Researcher: The target is a CoA-binding domain-containing protein from Cutaneotrichosporon: MFTEIPPHAEHFMSAPRFAVVGRVLEDDSRFDYKVLEWYTDRKLPVTGVRAPRDGYDNKKGVLGQKVVDDVVSLPDLANTSISVILHPALGIKMMHTLFPEPRRPEAEPHALWFQPGAESDEIWEFVKARGITDKVVLGDHACILVSGDDARKAPKAAL

The starting design is a 92-residue minibinder: SSEEIRKIFKKLDKLADRAEKALEKGDFKKLDELLEELLYETKENYMGFILENLEGTGDPESKENLKIFKKFMKRVEELVKKGDEAKKKAKQ

Structure prediction before any mutation:
Amino acid sequence: MFTEIPPHAEHFMSAPRFAVVGRVLEDDSRFDYKVLEWYTDRKLPVTGVRAPRDGYDNKKGVLGQKVVDDVVSLPDLANTSISVILHPALGIKMMHTLFPEPRRPEAEPHALWFQPGAESDEIWEFVKARGITDKVVLGDHACILVSGDDARKAPKAAL
Amino acid sequence: SSEEIRKIFKKLDKLADRAEKALEKGDFKKLDELLEELLYETKENYMGFILENLEGTGDPESKENLKIFKKFMKRVEELVKKGDEAKKKAKQ
Repeated sequence: MFTEIPPHAEHFMSAPRFAVVGRVLEDDSRFDYKVLEWYTDRKLPVTGVRAPRDGYDNKKGVLGQKVVDDVVSLPDLANTSISVILHPALGIKMMHTLFPEPRRPEAEPHALWFQPGAESDEIWEFVKARGITDKVVLGDHACILVSGDDARKAPKAAL
Repeated sequence: SSEEIRKIFKKLDKLADRAEKALEKGDFKKLDELLEELLYETKENYMGFILENLEGTGDPESKENLKIFKKFMKRVEELVKKGDEAKKKAKQ
């Protein structure tokens, strides 16, 4: 079953650069690798983001892409759309980091896309409370591997 | 398949049980190790389940499995919160 283009996915894909937040393993059976590969295969500028741990060498990168330790280390958040592949217990902490009070719109990411398994009621409530619904792609069926190409090709509508 | 999904749930339950025991003992190093794997494996298996079933018919078994996964996601969220609270108290 193919789903229609998820709400806000066209805005997400309009960014000049992207990031993938997850464990970002050198393991092609894992979804964070598959999403990074999706960007890489399409020659879209992309950076991996993974928290430091023993055995990681972020300076080597993954799939030839740079990997940084934290979302705040991304070089240009305002022009970056972030694919989130984190358990929501981690994702909610990341959201508090990216969207502090008071908001700093010029330093916020362009958009976020929570891949299947990365969303929660708590993240949904956070998004509503911060007034950032138009920046976020959510939903169990909303996956960049499925809908990302259609979102790239869709006519740009007046937003 | 049902058997594969049942095996996944058994594995995740065991990880969660072990993490809960580590929390009860105040073994925060072990708790962090177990949570790191639990959080990752839960998300990965949930995403895999969703993608495998995008072509599904919405049959009762698939809906029940999704409900179980969503409940398990919340169990893990609560365990993380309890762990954070316990670590905070231990530093006070």

Where do they meet?

Modeller: The binder's second helix runs from target Arg23, Arg30 and Arg53 across Phe31, Ile85 and Pro116 toward Asp140. Its third helix lies against target His87 to Ala89 and nearby charged residues. All structures and binding effects here are computed, not measured.

Researcher: The first step is M47N, in helix 2. The methionine rests against target Phe31, Gln115 and Pro116.

Modeller: Predicted binding is much weaker. Asparagine reaches only Phe31, probably being too short and polar to fill this largely nonpolar patch.

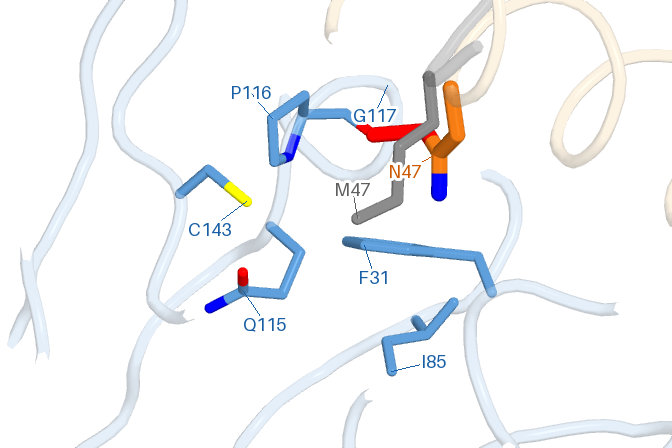
M47N near Phe31, Gln115 and Pro116, with the old side chain gray, the new one orange and target residues blue. In every panel, a dashed line is a polar contact in that particular model; the text goes by what most predictions agree on, which may be fewer bonds.

Researcher: What about L51K, L54M and V76F? Leu51 touches target Phe31 and Cys143, loop residue Leu54 meets target His141, and Val76 in helix 3 meets target His87.

Modeller: The calculation strongly disfavors them. No reliable pose emerges, so the new contacts are unknown. A charge beside Phe31 could be costly, but no edit is isolated.

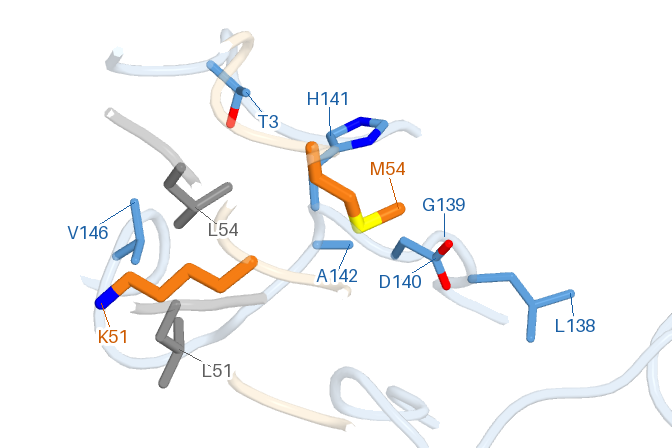
L54M and L51K overlaid on the earlier pose, near target Asp140, His141 and Val146.

Researcher: Next come Y40G, E44D and K81H. Tyr40 contacts target Arg23, Leu25 and Arg30, Glu44 hydrogen-bonds to target Phe31's backbone, and Lys81 pairs with target Glu122.

Modeller: This variant is predicted to bind far more weakly. Gly40 only grazes Arg30, Asp44 trades the backbone bond for an Arg30 salt bridge, and His81 hydrogen-bonds to Glu122. Losing the ring and glutamate's reach may both matter.

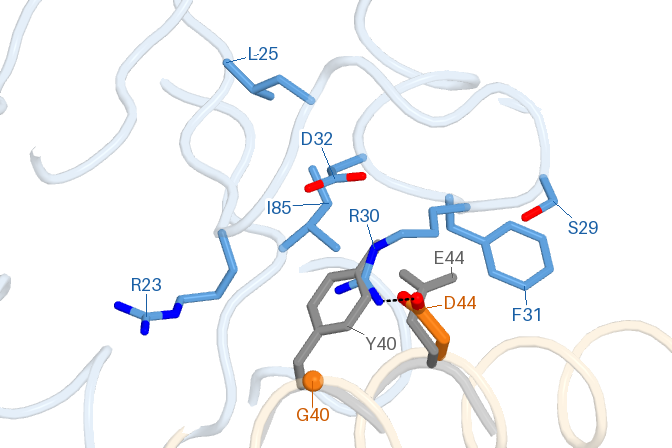
E44D and Y40G beside target Arg23, Leu25, Arg30 and Phe31.

Researcher: And E77K? Glu77, in helix 3, sits near the like charge of target Glu122.

Modeller: Predicted binding is far weaker, with no dependable placement of the binder. Reversing the charge looks attractive, and the contacts don't explain the result.

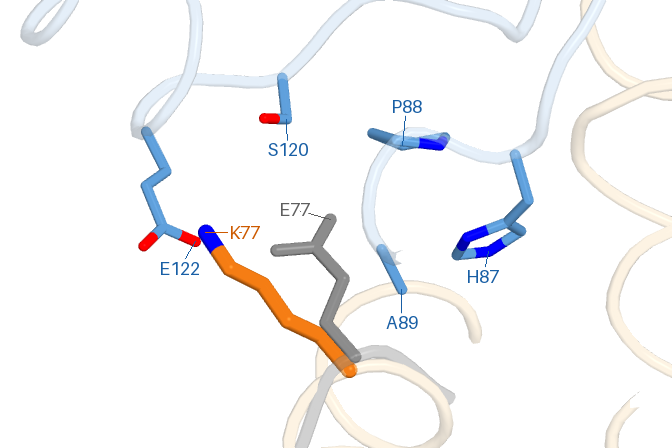
E77K overlaid on the earlier pose, near target Pro88, Ala89 and Glu122.

Researcher: How do E36I, E41M and E44D fare? Glu36 forms salt bridges with target Arg23 and Arg53, Glu41 with target Arg30, and Glu44 touches target Arg30 and Phe31.

Modeller: They are heavily disfavored by the calculation, and the pose is uncertain. Removing two acids facing an arginine cluster plausibly contributes.

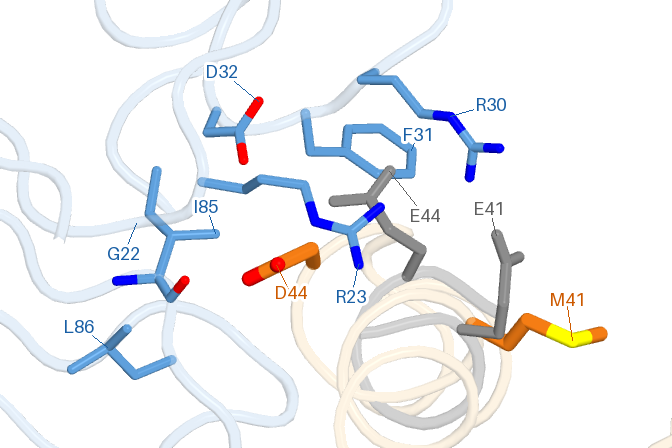
E44D and E41M overlaid on the earlier pose, near target Arg23, Arg30 and Phe31.

Researcher: Consider E41V, E55G and K70N. Glu41 pairs with target Arg30, Glu55 brushes target Met1, and Lys70 pairs with target Asp140.

Modeller: Predicted binding is much weaker. None of the replacements holds a contact, and binder Tyr46 loses its hydrogen bond to Asp140. The missing polar pairings are a likely cause.

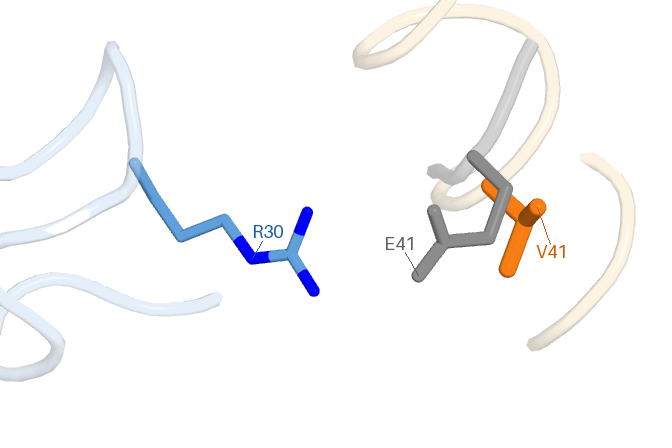
E41V beside target Arg30.

Researcher: What does L39M do? Leu39, in helix 2, lies against target His87 and Leu90.

Modeller: It is favored by the calculation and replaces the start as the working design. Methionine keeps both partners, while binder Lys43 gains contact with target Gly117. The flexible chain may settle more comfortably there.

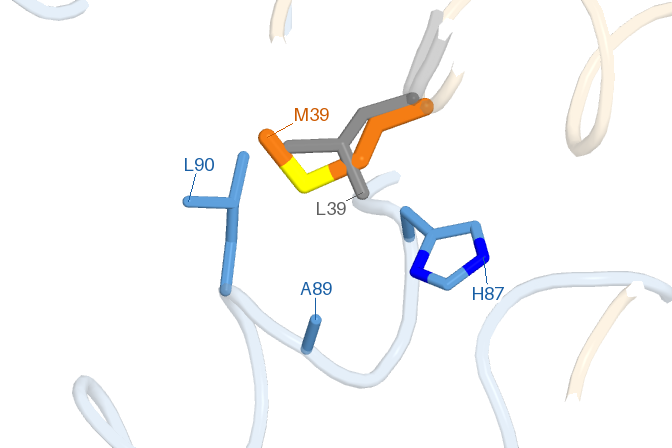
L39M among target His87, Ala89 and Leu90.

Researcher: Now K43E, E44L and M47Q. Lys43 lies along target Ile85 to His87 and Gly117, Glu44 bonds to target Phe31's backbone, and Met47 covers target Phe31, Gln115 and Pro116.

Modeller: The combination is predicted to bind much more weakly. The pose shifts, with Glu43 pairing with target Arg23 and Arg30, Leu44 scarcely reaching Arg30, and Gln47 keeping only Phe31. New salt bridges apparently cannot replace the lost fit.

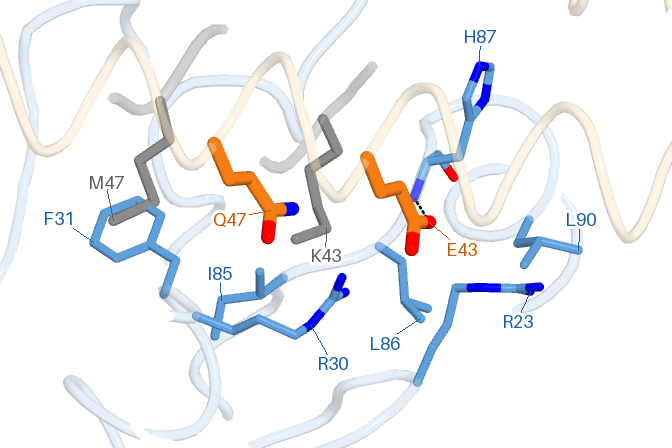
K43E and M47Q near target Arg23, Arg30, Phe31 and His87.

Researcher: And Y40N, K43H and K81Q? Tyr40 meets target Arg23, Leu25 and Arg30, Lys43 meets the target's Ile85 loop, and Lys81 pairs with target Glu122.

Modeller: Predicted binding is weaker. His43 retains lysine's partners, but Asn40 only skims the arginines and Gln81 has no stable contact. Those losses may account for it.

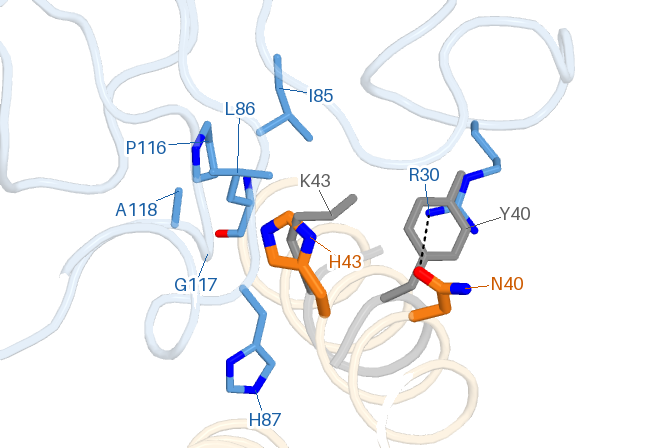
K43H and Y40N near target Arg30, Ile85, His87 and Gly117.

Researcher: What about Y40D, K43L and G83A? Tyr40 and Lys43 have those same partners, and Gly83 in helix 3 has no lasting contact.

Modeller: This set is predicted to bind more tightly, and all three join the working design. Asp40 forms salt bridges with target Arg23 and Arg53 and a backbone hydrogen bond to target Arg30, though binder Glu36 loses Arg53. Leu43 keeps lysine's contacts without its charge, and Ala83 stays unengaged. Charge matching and nonpolar packing could both contribute.

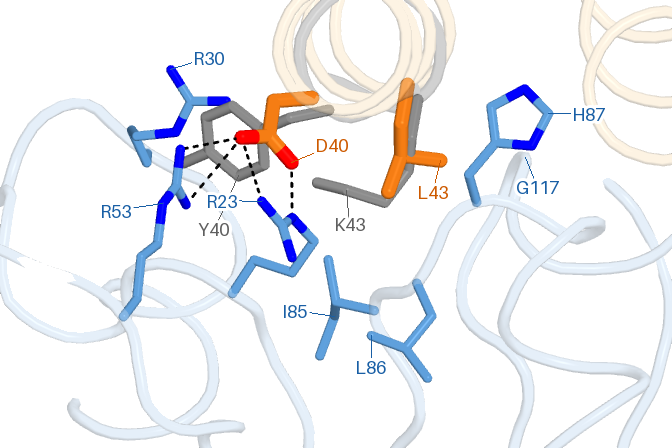
K43L and Y40D near target Arg23, Arg30, Arg53, Ile85 and His87.

Researcher: Next are Y46H, K70R and E77N. Tyr46 touches target Gly117 and hydrogen-bonds to target Asp140, Lys70 currently lacks a steady partner, and Glu77 touches target Pro88.

Modeller: The calculation disfavors them. Arg70 pairs with Asp140, but His46 lacks the hydrogen bond and Asn77 hardly reaches the target. The shorter side chains seem to lose more than arginine adds.

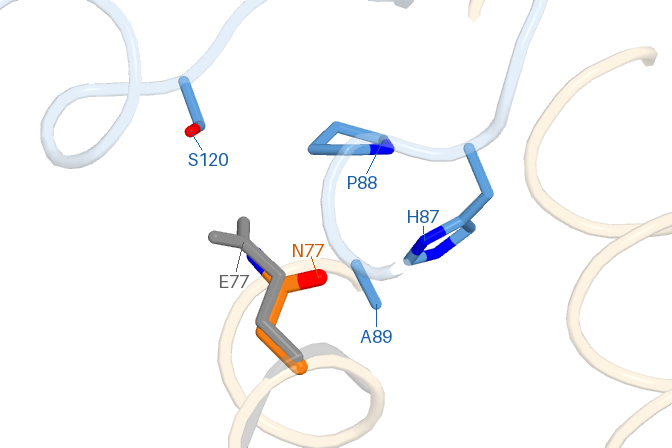
E77N near target His87, Pro88 and Ala89.

Researcher: How about E41D, L43R and V80L? Glu41 pairs with target Arg30, Leu43 lines the target's Ile85 loop, and Val80 touches target Ala89.

Modeller: This variant is predicted to bind more weakly. Arg43 adds a hydrogen bond to target Pro116's backbone, but Asp41 loses the salt bridge and Leu80 makes only glancing contact. Shortening the acid or restoring charge at 43 might be responsible.

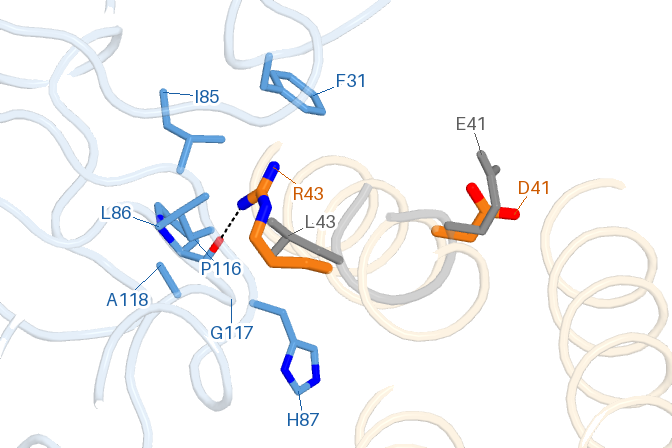
L43R and E41D with target Ile85, His87, Pro116 and Gly117.

Researcher: Take E44R, I50E and M73N. Glu44 engages target Arg30 and Phe31, Ile50 touches target Pro116 and Asp140, and Met73 touches target His87 and Pro88.

Modeller: Predicted binding is weaker, although Glu50 hydrogen-bonds to target His141 and Asn73 to His87. Arg44 loses the Phe31 backbone bond and puts positive charge beside Arg30, which probably contributes.

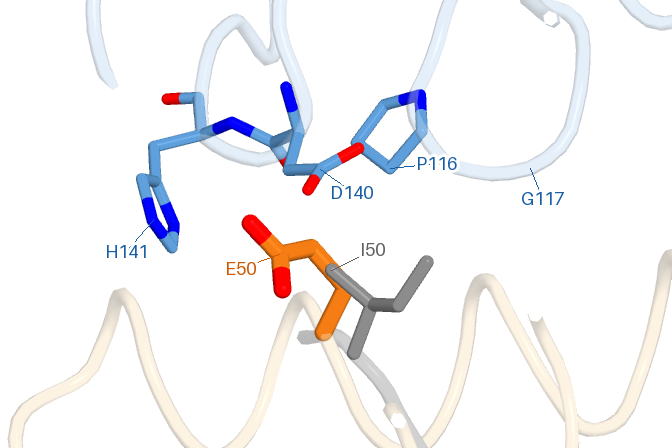
I50E near target Pro116, Asp140 and His141.

Researcher: What of T42S, G48N and L54W? Thr42 brushes target His87, Gly48 brushes target Phe31, and Leu54 contacts target Phe2 and His141.

Modeller: They are favored by the calculation and enter the working design. Ser42 remains marginal, Asn48 rests against Phe31, and Trp54 covers target His141, Cys143 and Val146, with a backbone hydrogen bond to His141. Binder Thr57 also bonds to His141. Broader coverage is a plausible reason, though no single edit can take the credit.

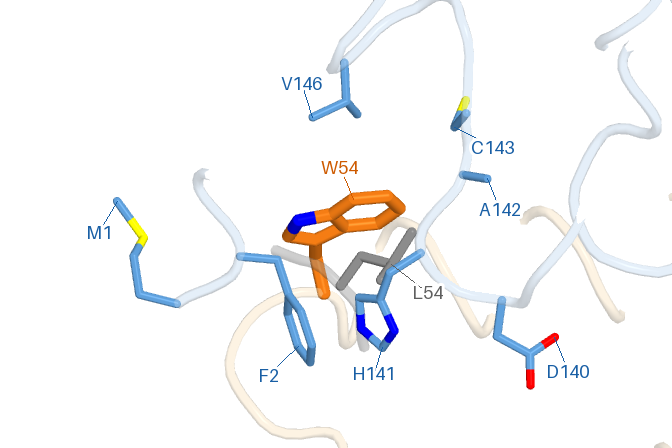
L54W near target Phe2, His141, Cys143 and Val146.

Researcher: Then E36L, D40Y and E55D? Glu36 pairs with target Arg23, Asp40 with target Arg23 and Arg53, and Glu55 bonds to target Met1's backbone.

Modeller: Predicted binding is about the same, so the working design stands. Leu36 and Asp55 make only faint contact, while Tyr40 spreads over target Arg23, Val24 and Arg30 and hydrogen-bonds to target Asp32. That may offset the lost salt bridges.

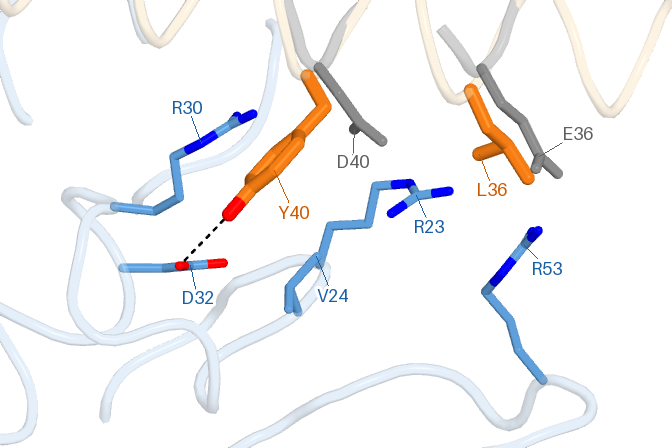
D40Y and E36L near target Arg23, Val24, Arg30, Asp32 and Arg53.

Researcher: And M39I? Met39 touches target His87 and Leu90.

Modeller: The calculation has no clear preference, and methionine stays. Isoleucine keeps both partners, and binder Ser42 gains a hydrogen bond to His87. The spot appears to accept different nonpolar shapes.

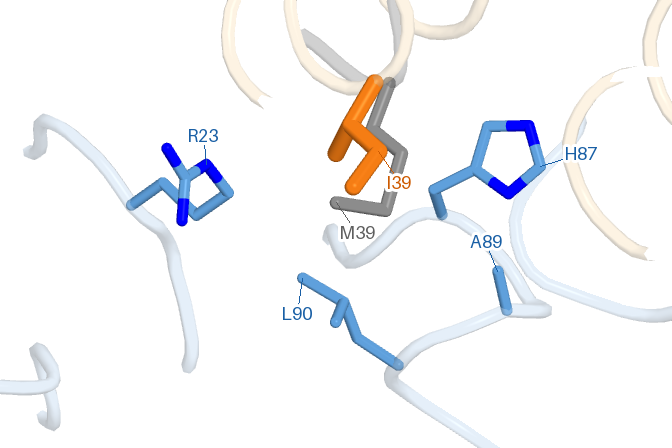
M39I near target His87, Ala89 and Leu90.

Researcher: What about E77Q? Glu77 lies against target Pro88 and Ala89, near target Glu122.

Modeller: Predicted binding is essentially unchanged, so glutamate remains. Glutamine preserves the packing without the charge, suggesting that repulsion from Glu122 costs little.

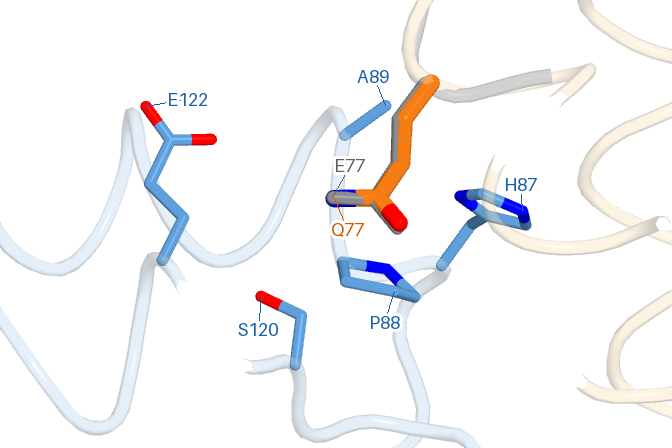
E77Q near target Pro88, Ala89 and Glu122.

Researcher: Which design comes out best overall?

Modeller: The one carrying L39M, Y40D, T42S, K43L, G48N, L54W and G83A. It has a confidently modelled interface and is predicted to bind much more tightly than the start: SSEEIRKIFKKLDKLADRAEKALEKGDFKKLDELLEELMDESLENYMNFILENWEGTGDPESKENLKIFKKFMKRVEELVKKADEAKKKAKQ

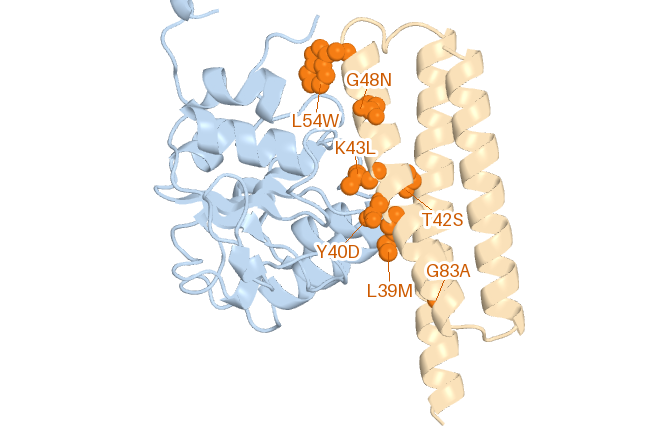
The final complex, with the target pale blue, the binder pale orange and side chains that differ from the start as orange spheres.

Researcher: What does this target want from a binder?

Modeller: The predictions favor a nonpolar center on helix 2: Met47 against target Phe31 and Pro116, Leu43 along target Ile85, and methionine or isoleucine at 39. Facing the target's arginines, they favor glutamates at 41 and 44, with aspartate at 40, where tyrosine can also serve. Around target Asp140 and His141, the favored design places Tyr46, Ile50, Lys70 and a large aromatic at 54. Helix 3 adds packing from Met73, Val76 and Val80, glutamate or glutamine at 77, and Lys81 opposite target Glu122.

Most of these preferences are inferred from grouped edits. The clearest things to avoid are asparagine at 47 and lysine at 77, each strongly disfavored alone. The predictions also caution against shortening or removing the acids at 41 and 44, and against giving up central packing for extra polar bonds.